# Substitutions in a minibinder against a GIY-YIG domain-containing protein

Target, a GIY-YIG domain-containing protein from Paracoccaceae (possibly one domain of it): METYRGVEITDSYFTGHPSMIFSTLVRSISAICRFDRPVYLYYIGVASGYNHYSALARRIDQKKLEYQTTRMNLIYQSSSERNTRKLEADLVDHFQYIKADDRVWNSTGGGGGRRGSGPLFYLYLATSHAF

Starting minibinder, 63 residues: MKSLRIRIRRVGPDLFEAVLTVNDDGVETPESVRSDKKEIFAFARKVVAEQGIDPERVFVEWV

Folding the sequences together gives this model.
Amino acid sequence: METYRGVEITDSYFTGHPSMIFSTLVRSISAICRFDRPVYLYYIGVASGYNHYSALARRIDQKKLEYQTTRMNLIYQSSSERNTRKLEADLVDHFQYIKADDRVWNSTGGGGGRRGSGPLFYLYLATSHAF
Amino acid sequence: MKSLRIRIRRVGPDLFEAVLTVNDDGVETPESVRSDKKEIFAFARKVVAEQGIDPERVFVEWV
């Protein structure tokens, strides 16, 4: 497990159309939040950049401050912002309302119209394992 | 040697009830709070800092 900016970071991820990959992403997030270490809260988000290091740098710093994030789990990559944000919204809805998992820290009613600059868009899972 | 157990349950849309129990060598001191999740965890971190509790000895139970 690599460490970057003071958190553990993964570097493997899924790709593919949202209609084909959604259930796989649900299973991946469920496995991460169930098996590796006690996860007491998590956040699903999107970042953009040239590679996953540049895309996640600010997100890592933010999530460390906001929730004491200990691991940044890469989940999905696409060149399509629209696809990535659709997956973000669908996954947040799934874990908040279908799974009804109180550990999810995403707010309902999502953020504004701020656009990422690309060229790549990453879906990430920020997890907190130690207090 | 101190530890902290946080038992937390949802009691409303944005409202949780948490019981924070500090265990100091077998002597347990519980404290209840009702608030949103963010404020409960902020309060818990204040308890950890004030009591000198090792973060590895903090246990969160979602009820």

The site combines the target's aromatic Y40, W105 and F131 with polar groups at Q68 and along the D102 to V104 loop. Binder residues I6, F41, A44, R45, V48, P55, V58 and V60 form a pocket for target F131, while binder R10, F16, K37 and W62 gather around target D102.

All structures and outcomes are computed rather than measured, with changes in binding reflecting how a structure prediction model scores each variant's interface. Each mutant is built on and compared with the incumbent, the best design so far. Substituted positions always belong to the binder.

## Mutant 1

Substituting F to W at position 16, K to R at 37, F to H at 41 and V to I at 48 is predicted to diminish binding greatly. The mutant cannot be placed reliably on the target. F41 lies against target Y40, W105 and F131, so a smaller, more polar histidine may serve this aromatic cluster poorly.

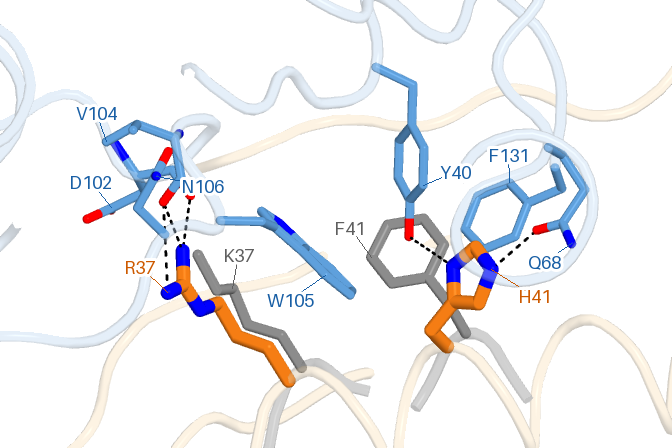
F to H at 41 and K to R at 37, with old side chains gray, new ones orange, and target residues including Y40, D102 and W105 blue. Throughout, dashed lines are the polar contacts of just the one model drawn; the text follows the consensus of the predictions, so the two can differ.

## Mutant 2

With A to D at position 44 and V to T at 60, the design is expected to be a much weaker binder. Both original residues touch target F131, and V60 also meets target Y40. The new contacts are uncertain, but burying a carboxylate or hydroxyl in this nonpolar pocket is probably costly.

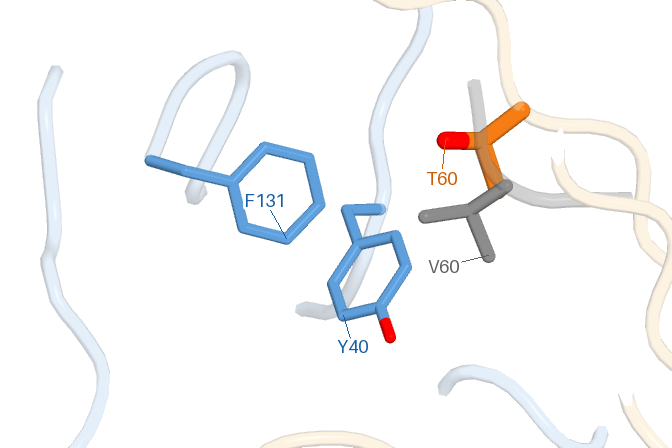
V to T at 60, beside target Y40 and F131.

## Mutant 3

R to P at position 10, K to R at 37, F to Y at 41 and A to G at 44 give a mutant far inferior by the score. No dependable complex emerges. Proline cannot keep R10's salt bridge to target D102 and may distort the first strand, while glycine may loosen the helix.

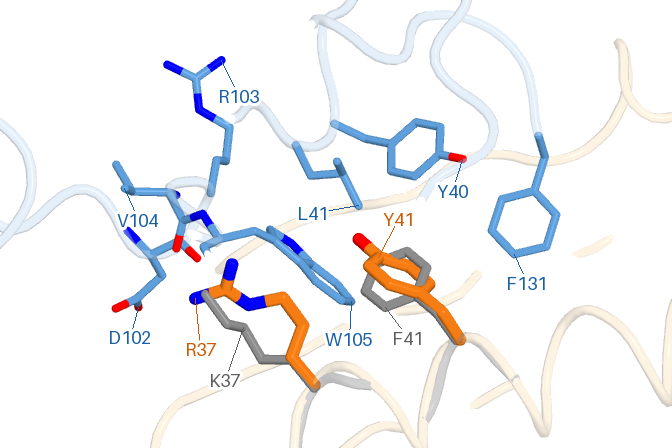
K to R at 37 and F to Y at 41, overlaid on the incumbent's pose near target Y40, D102 and W105.

## Mutant 4

Changing A to H at position 44 and V to L at 48 is expected to reduce affinity sharply. Both helix positions line the pocket for target F131. Larger side chains may crowd that ring, although the mutant's placement is too uncertain to show this.

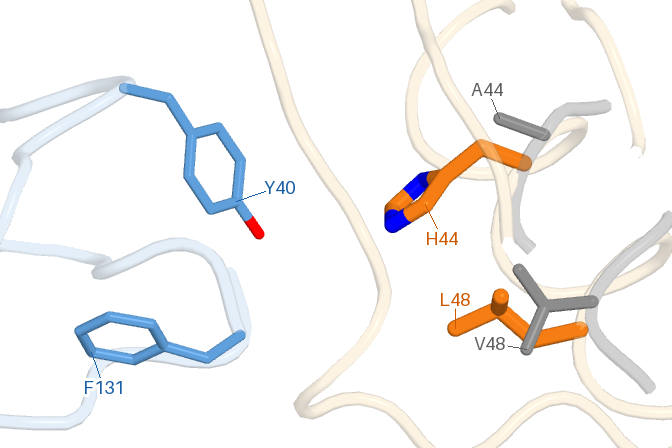
A to H at 44 and V to L at 48, with target Y40 and F131.

## Mutant 5

The mutant carrying Q to H at position 51 and V to F at 60 is inferior by the score. Its binding mode is unresolved. Q51 has no consistent target contact, so the likelier cause is a bulky phenylalanine where V60 fits against target Y40 and F131.

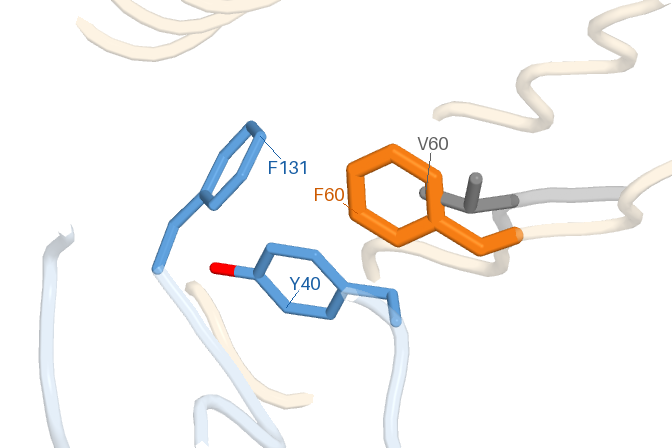
V to F at 60, beside target Y40 and F131.

## Mutant 6

Together, K to Q at position 38, E to K at 39, E to Y at 56 and F to E at 59 are predicted to boost binding. Y56 rests on target A130, which E56 only grazes, and Q38 preserves the contact with target W105. Positions 39 and 59 have no steady target partner before or after.

Elsewhere, binder P55 gains a hydrogen bond between its backbone and that of target F131, and binder W62 gains contact with target W105. The tyrosine ring may help settle the target's C-terminal end, but its effect is not isolated. All four substitutions are carried forward.

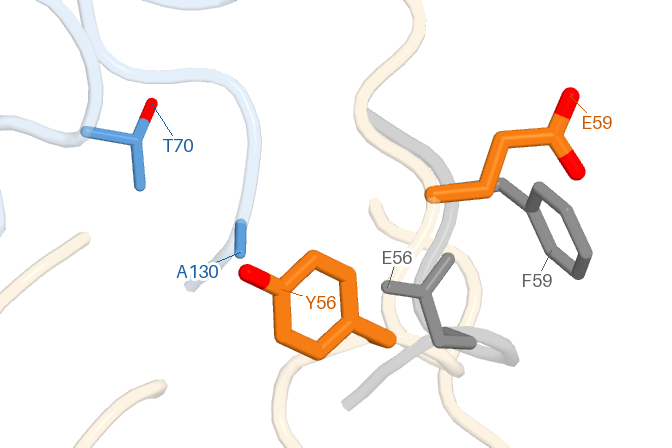
E to Y at 56 and F to E at 59, with target T70 and A130.

## Mutant 7

E to T at position 17 and F to Y at 41 are expected to enhance affinity. Y41 retains the ring's contacts with target Y40, L41, W105 and F131 and adds a hydrogen bond to the backbone of target Y40. Neither residue at 17 engages the target consistently.

Binder V58 now touches target Y40 and hydrogen bonds to it through its own backbone, while binder W62 loses its bond to the target Y40 backbone and its contact with target W105. The added hydroxyl plausibly explains the gain, which would suggest that mutant 3 suffers from its other substitutions or its different background. Both changes enter the incumbent.

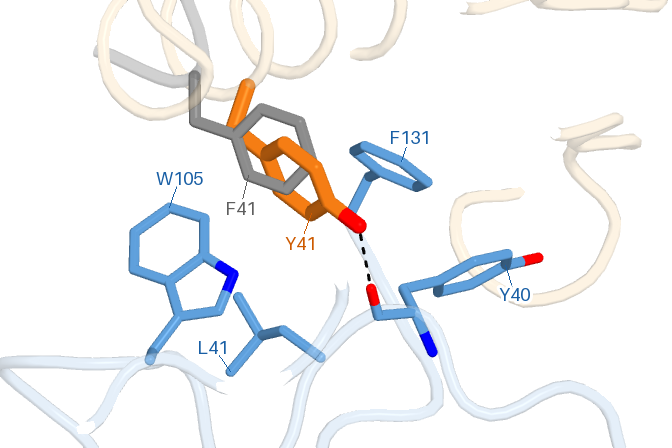
F to Y at 41, among target Y40, L41, W105 and F131.

## Mutant 8

Combining R to E at position 45, P to Q at 55, Y to I at 56 and V to I at 58 is expected to give a far weaker binder. The model finds no convincing arrangement. R45 contacts target Q68 and F131, and the three loop residues together cover target Y40 and H129 to F131, so the hold on the target's tail is probably disturbed from several sides.

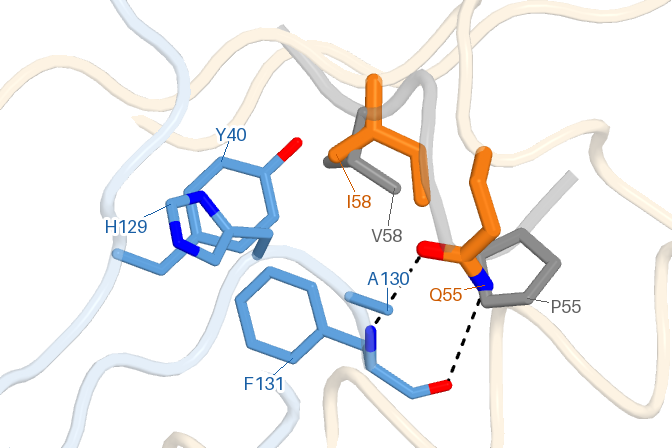
P to Q at 55 and V to I at 58, with target Y40, H129, A130 and F131.

## Mutant 9

A to W at position 44 with R to Y at 57 is predicted to diminish binding severely. R57 only brushes target Y40, whereas A44 sits against target F131. Tryptophan may fill the space that ring needs, though no trustworthy pose confirms it.

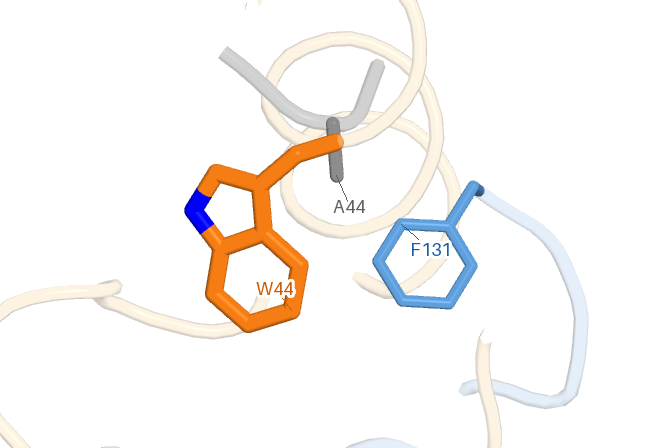
A to W at 44, superimposed on the incumbent's pose beside target F131.

## Mutant 10

With F to Y at position 16 and R to K at 57, the mutant is superior by the score. Y16 keeps the packing against target D102 and adds a hydrogen bond to it, while K57, like R57, only skims target Y40. A hydroxyl donor suits a carboxylate, making position 16 the likelier contributor. Both substitutions are retained.

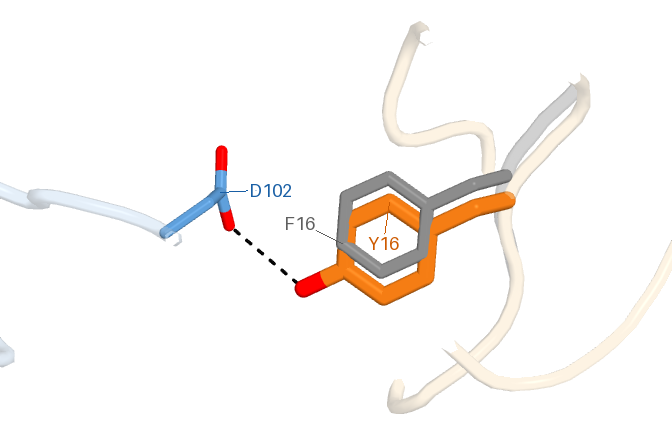
F to Y at 16, beside target D102.

## Mutant 11

Y to L at position 16, Q to A at 38, R to S at 45 and Y to H at 56 are expected to reduce affinity greatly. The resulting interface is poorly defined. Leucine cannot reproduce the hydrogen bond to target D102, and the shorter residues at 38 and 45 probably give up contact with target W105 and Q68, respectively.

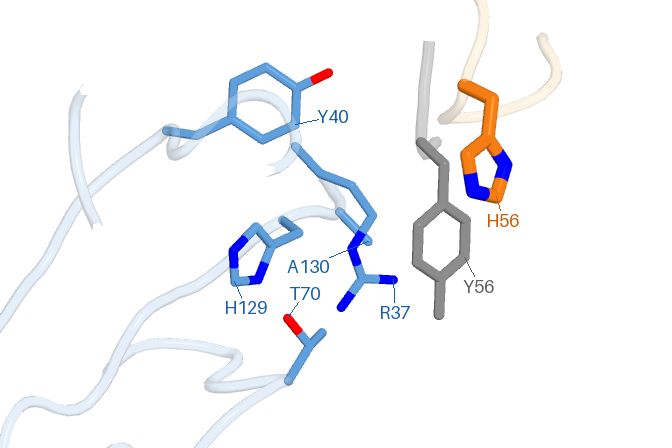
Y to H at 56, overlaid on the incumbent's pose near target Y40, H129 and A130.

## Mutant 12

Substituting R to E at position 45 and V to T at 58 leaves the design far inferior by the score. Its docking is uncertain. Glutamate lacks the reach and donor groups of R45, which hydrogen bonds to target Q68, and threonine may be too polar where V58 meets target Y40 and F131.

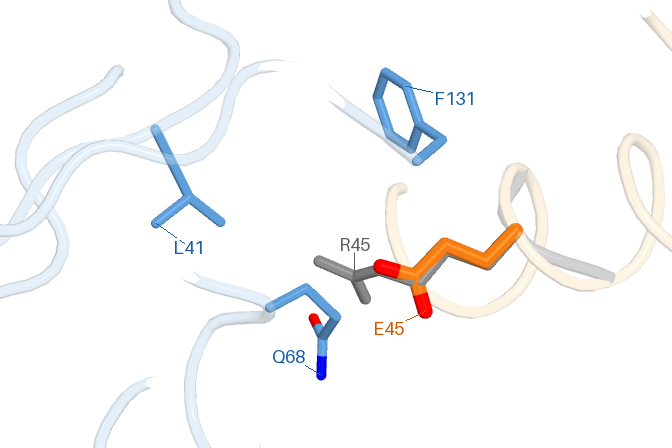
R to E at 45, laid onto the incumbent's pose with target L41, Q68 and F131.

## Mutant 13

The mutant with R to P at position 10, Y to I at 41, R to F at 45 and V to L at 60 is expected to be a much weaker binder. R10 now makes only glancing contact with target D102, but proline could still disrupt its strand. Although the new contacts are unresolved, neither I41 nor F45 can form the side-chain hydrogen bonds to target Y40 and Q68.

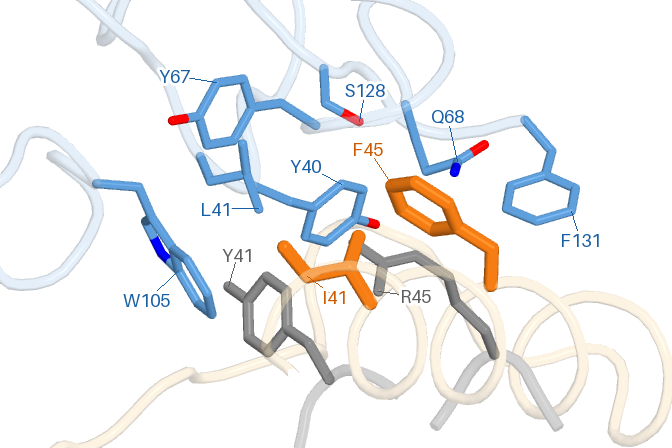
R to F at 45 and Y to I at 41, near target Y40, Q68, W105 and F131.

## Mutant 14

Y to F at position 41, R to H at 45, P to M at 55 and Y to A at 56 are predicted to diminish binding markedly. No reliable pose results. Earlier incumbents accommodate F41, so the missing hydroxyl is unlikely to explain everything. Poorer packing on target Q68 and H129 to F131 probably contributes.

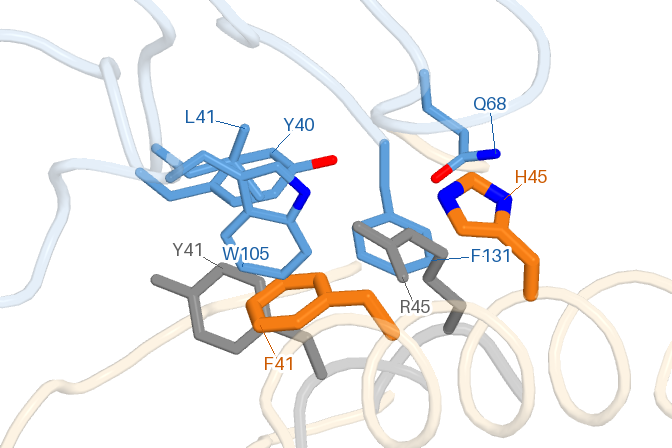
Y to F at 41 and R to H at 45, near target Y40, Q68, W105 and F131.

## Mutant 15

Introducing R to K at position 10, Y to P at 41, A to L at 44 and K to E at 57 is expected to reduce affinity steeply. The complex is not modelled with confidence. Proline removes the central aromatic ring and may kink the helix, while leucine may crowd target F131.

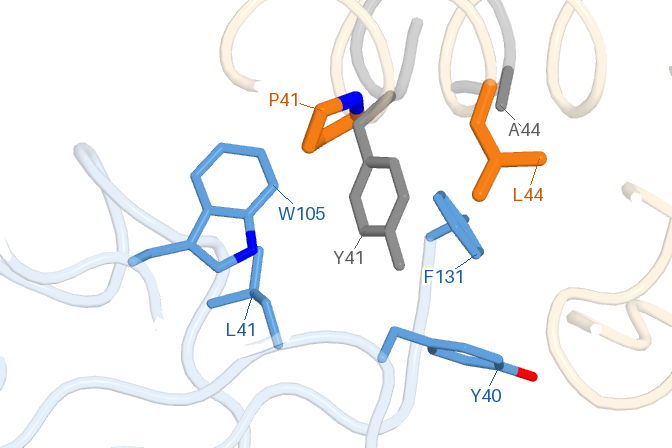
Y to P at 41 and A to L at 44, overlaid on the incumbent's pose with target Y40, L41, W105 and F131.

## Mutant 16

With Y to R at position 41, R to A at 45, P to D at 55 and K to A at 57, the design is greatly inferior by the score. Its orientation on the target is unclear. Y41, R45 and P55 all border target F131, and two new charges and a shortened side chain presumably make a poor enclosure for that ring.

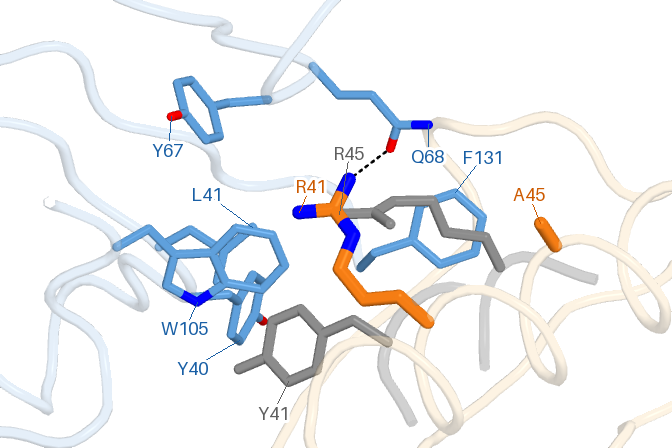
Y to R at 41 and R to A at 45, near target Y40, Q68, W105 and F131.

## Mutant 17

K to I at position 37, Q to H at 38, R to Y at 45 and P to L at 55 are predicted to diminish binding substantially. K37 lies along target W105 and hydrogen bonds to the backbone of target D102 and V104. Isoleucine cannot supply those bonds, though with four changes and no credible pose the cause remains open.

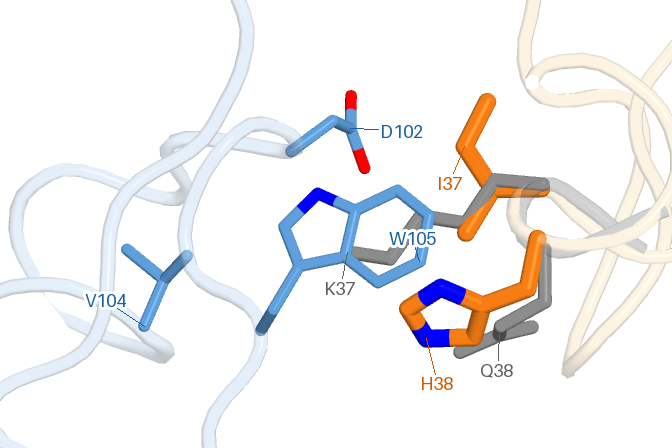
Q to H at 38 and K to I at 37, placed on the incumbent's pose beside target D102, V104 and W105.

## Mutant 18

Changing K to D at position 37 and Y to G at 56 is expected to produce a far weaker binder. The geometry is again uncertain. Aspartate probably repels the backbone carbonyls that lysine engages, and glycine removes the ring resting on target H129 and A130.

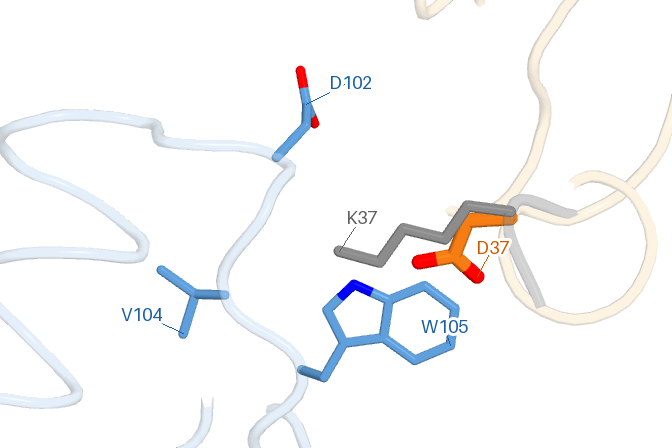
K to D at 37, overlaid on the incumbent's pose beside target D102, V104 and W105.

## The final design

The best design is mutant 10: MKSLRIRIRRVGPDLYTAVLTVNDDGVETPESVRSDKQKIYAFARKVVAEQGIDPYKVEVEWV

It is far superior to the start by the score, and its interface is predicted with confidence. It carries F to Y at positions 16 and 41, E to T at 17, K to Q at 38, E to K at 39, E to Y at 56, R to K at 57 and F to E at 59.

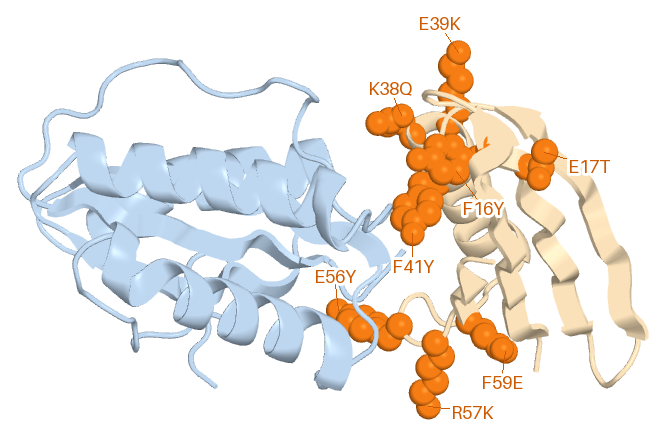
The final complex, with the target pale blue, the binder pale orange, and side chains that differ from the start as orange spheres.

## What the target wants from a binder

Every mutant contains several substitutions, so preferences at single positions are inferences. The predictions favor a close-fitting, largely nonpolar pocket for target F131, built from binder I6, a small A44, P55, and valines at 58 and 60. The long R45 flanks this pocket and hydrogen bonds to target Q68.

They also favor three binder tyrosines. Y41 fills the aromatic cluster while bonding to the backbone of target Y40, Y16 bonds to target D102, and Y56 covers target H129 and A130. Along the target's D102 to W105 loop, the preferred binder has a lysine donor at 37 for the backbone carbonyls, with packing from Q38 and W62.

The predictions disfavor designs that add bulk or polarity to the pocket, put proline or glycine in the helix, lose the rings at 41 or 56, or replace K37, R45 or P55. They favor keeping the existing packing and adding hydrogen bonds from rings already in place.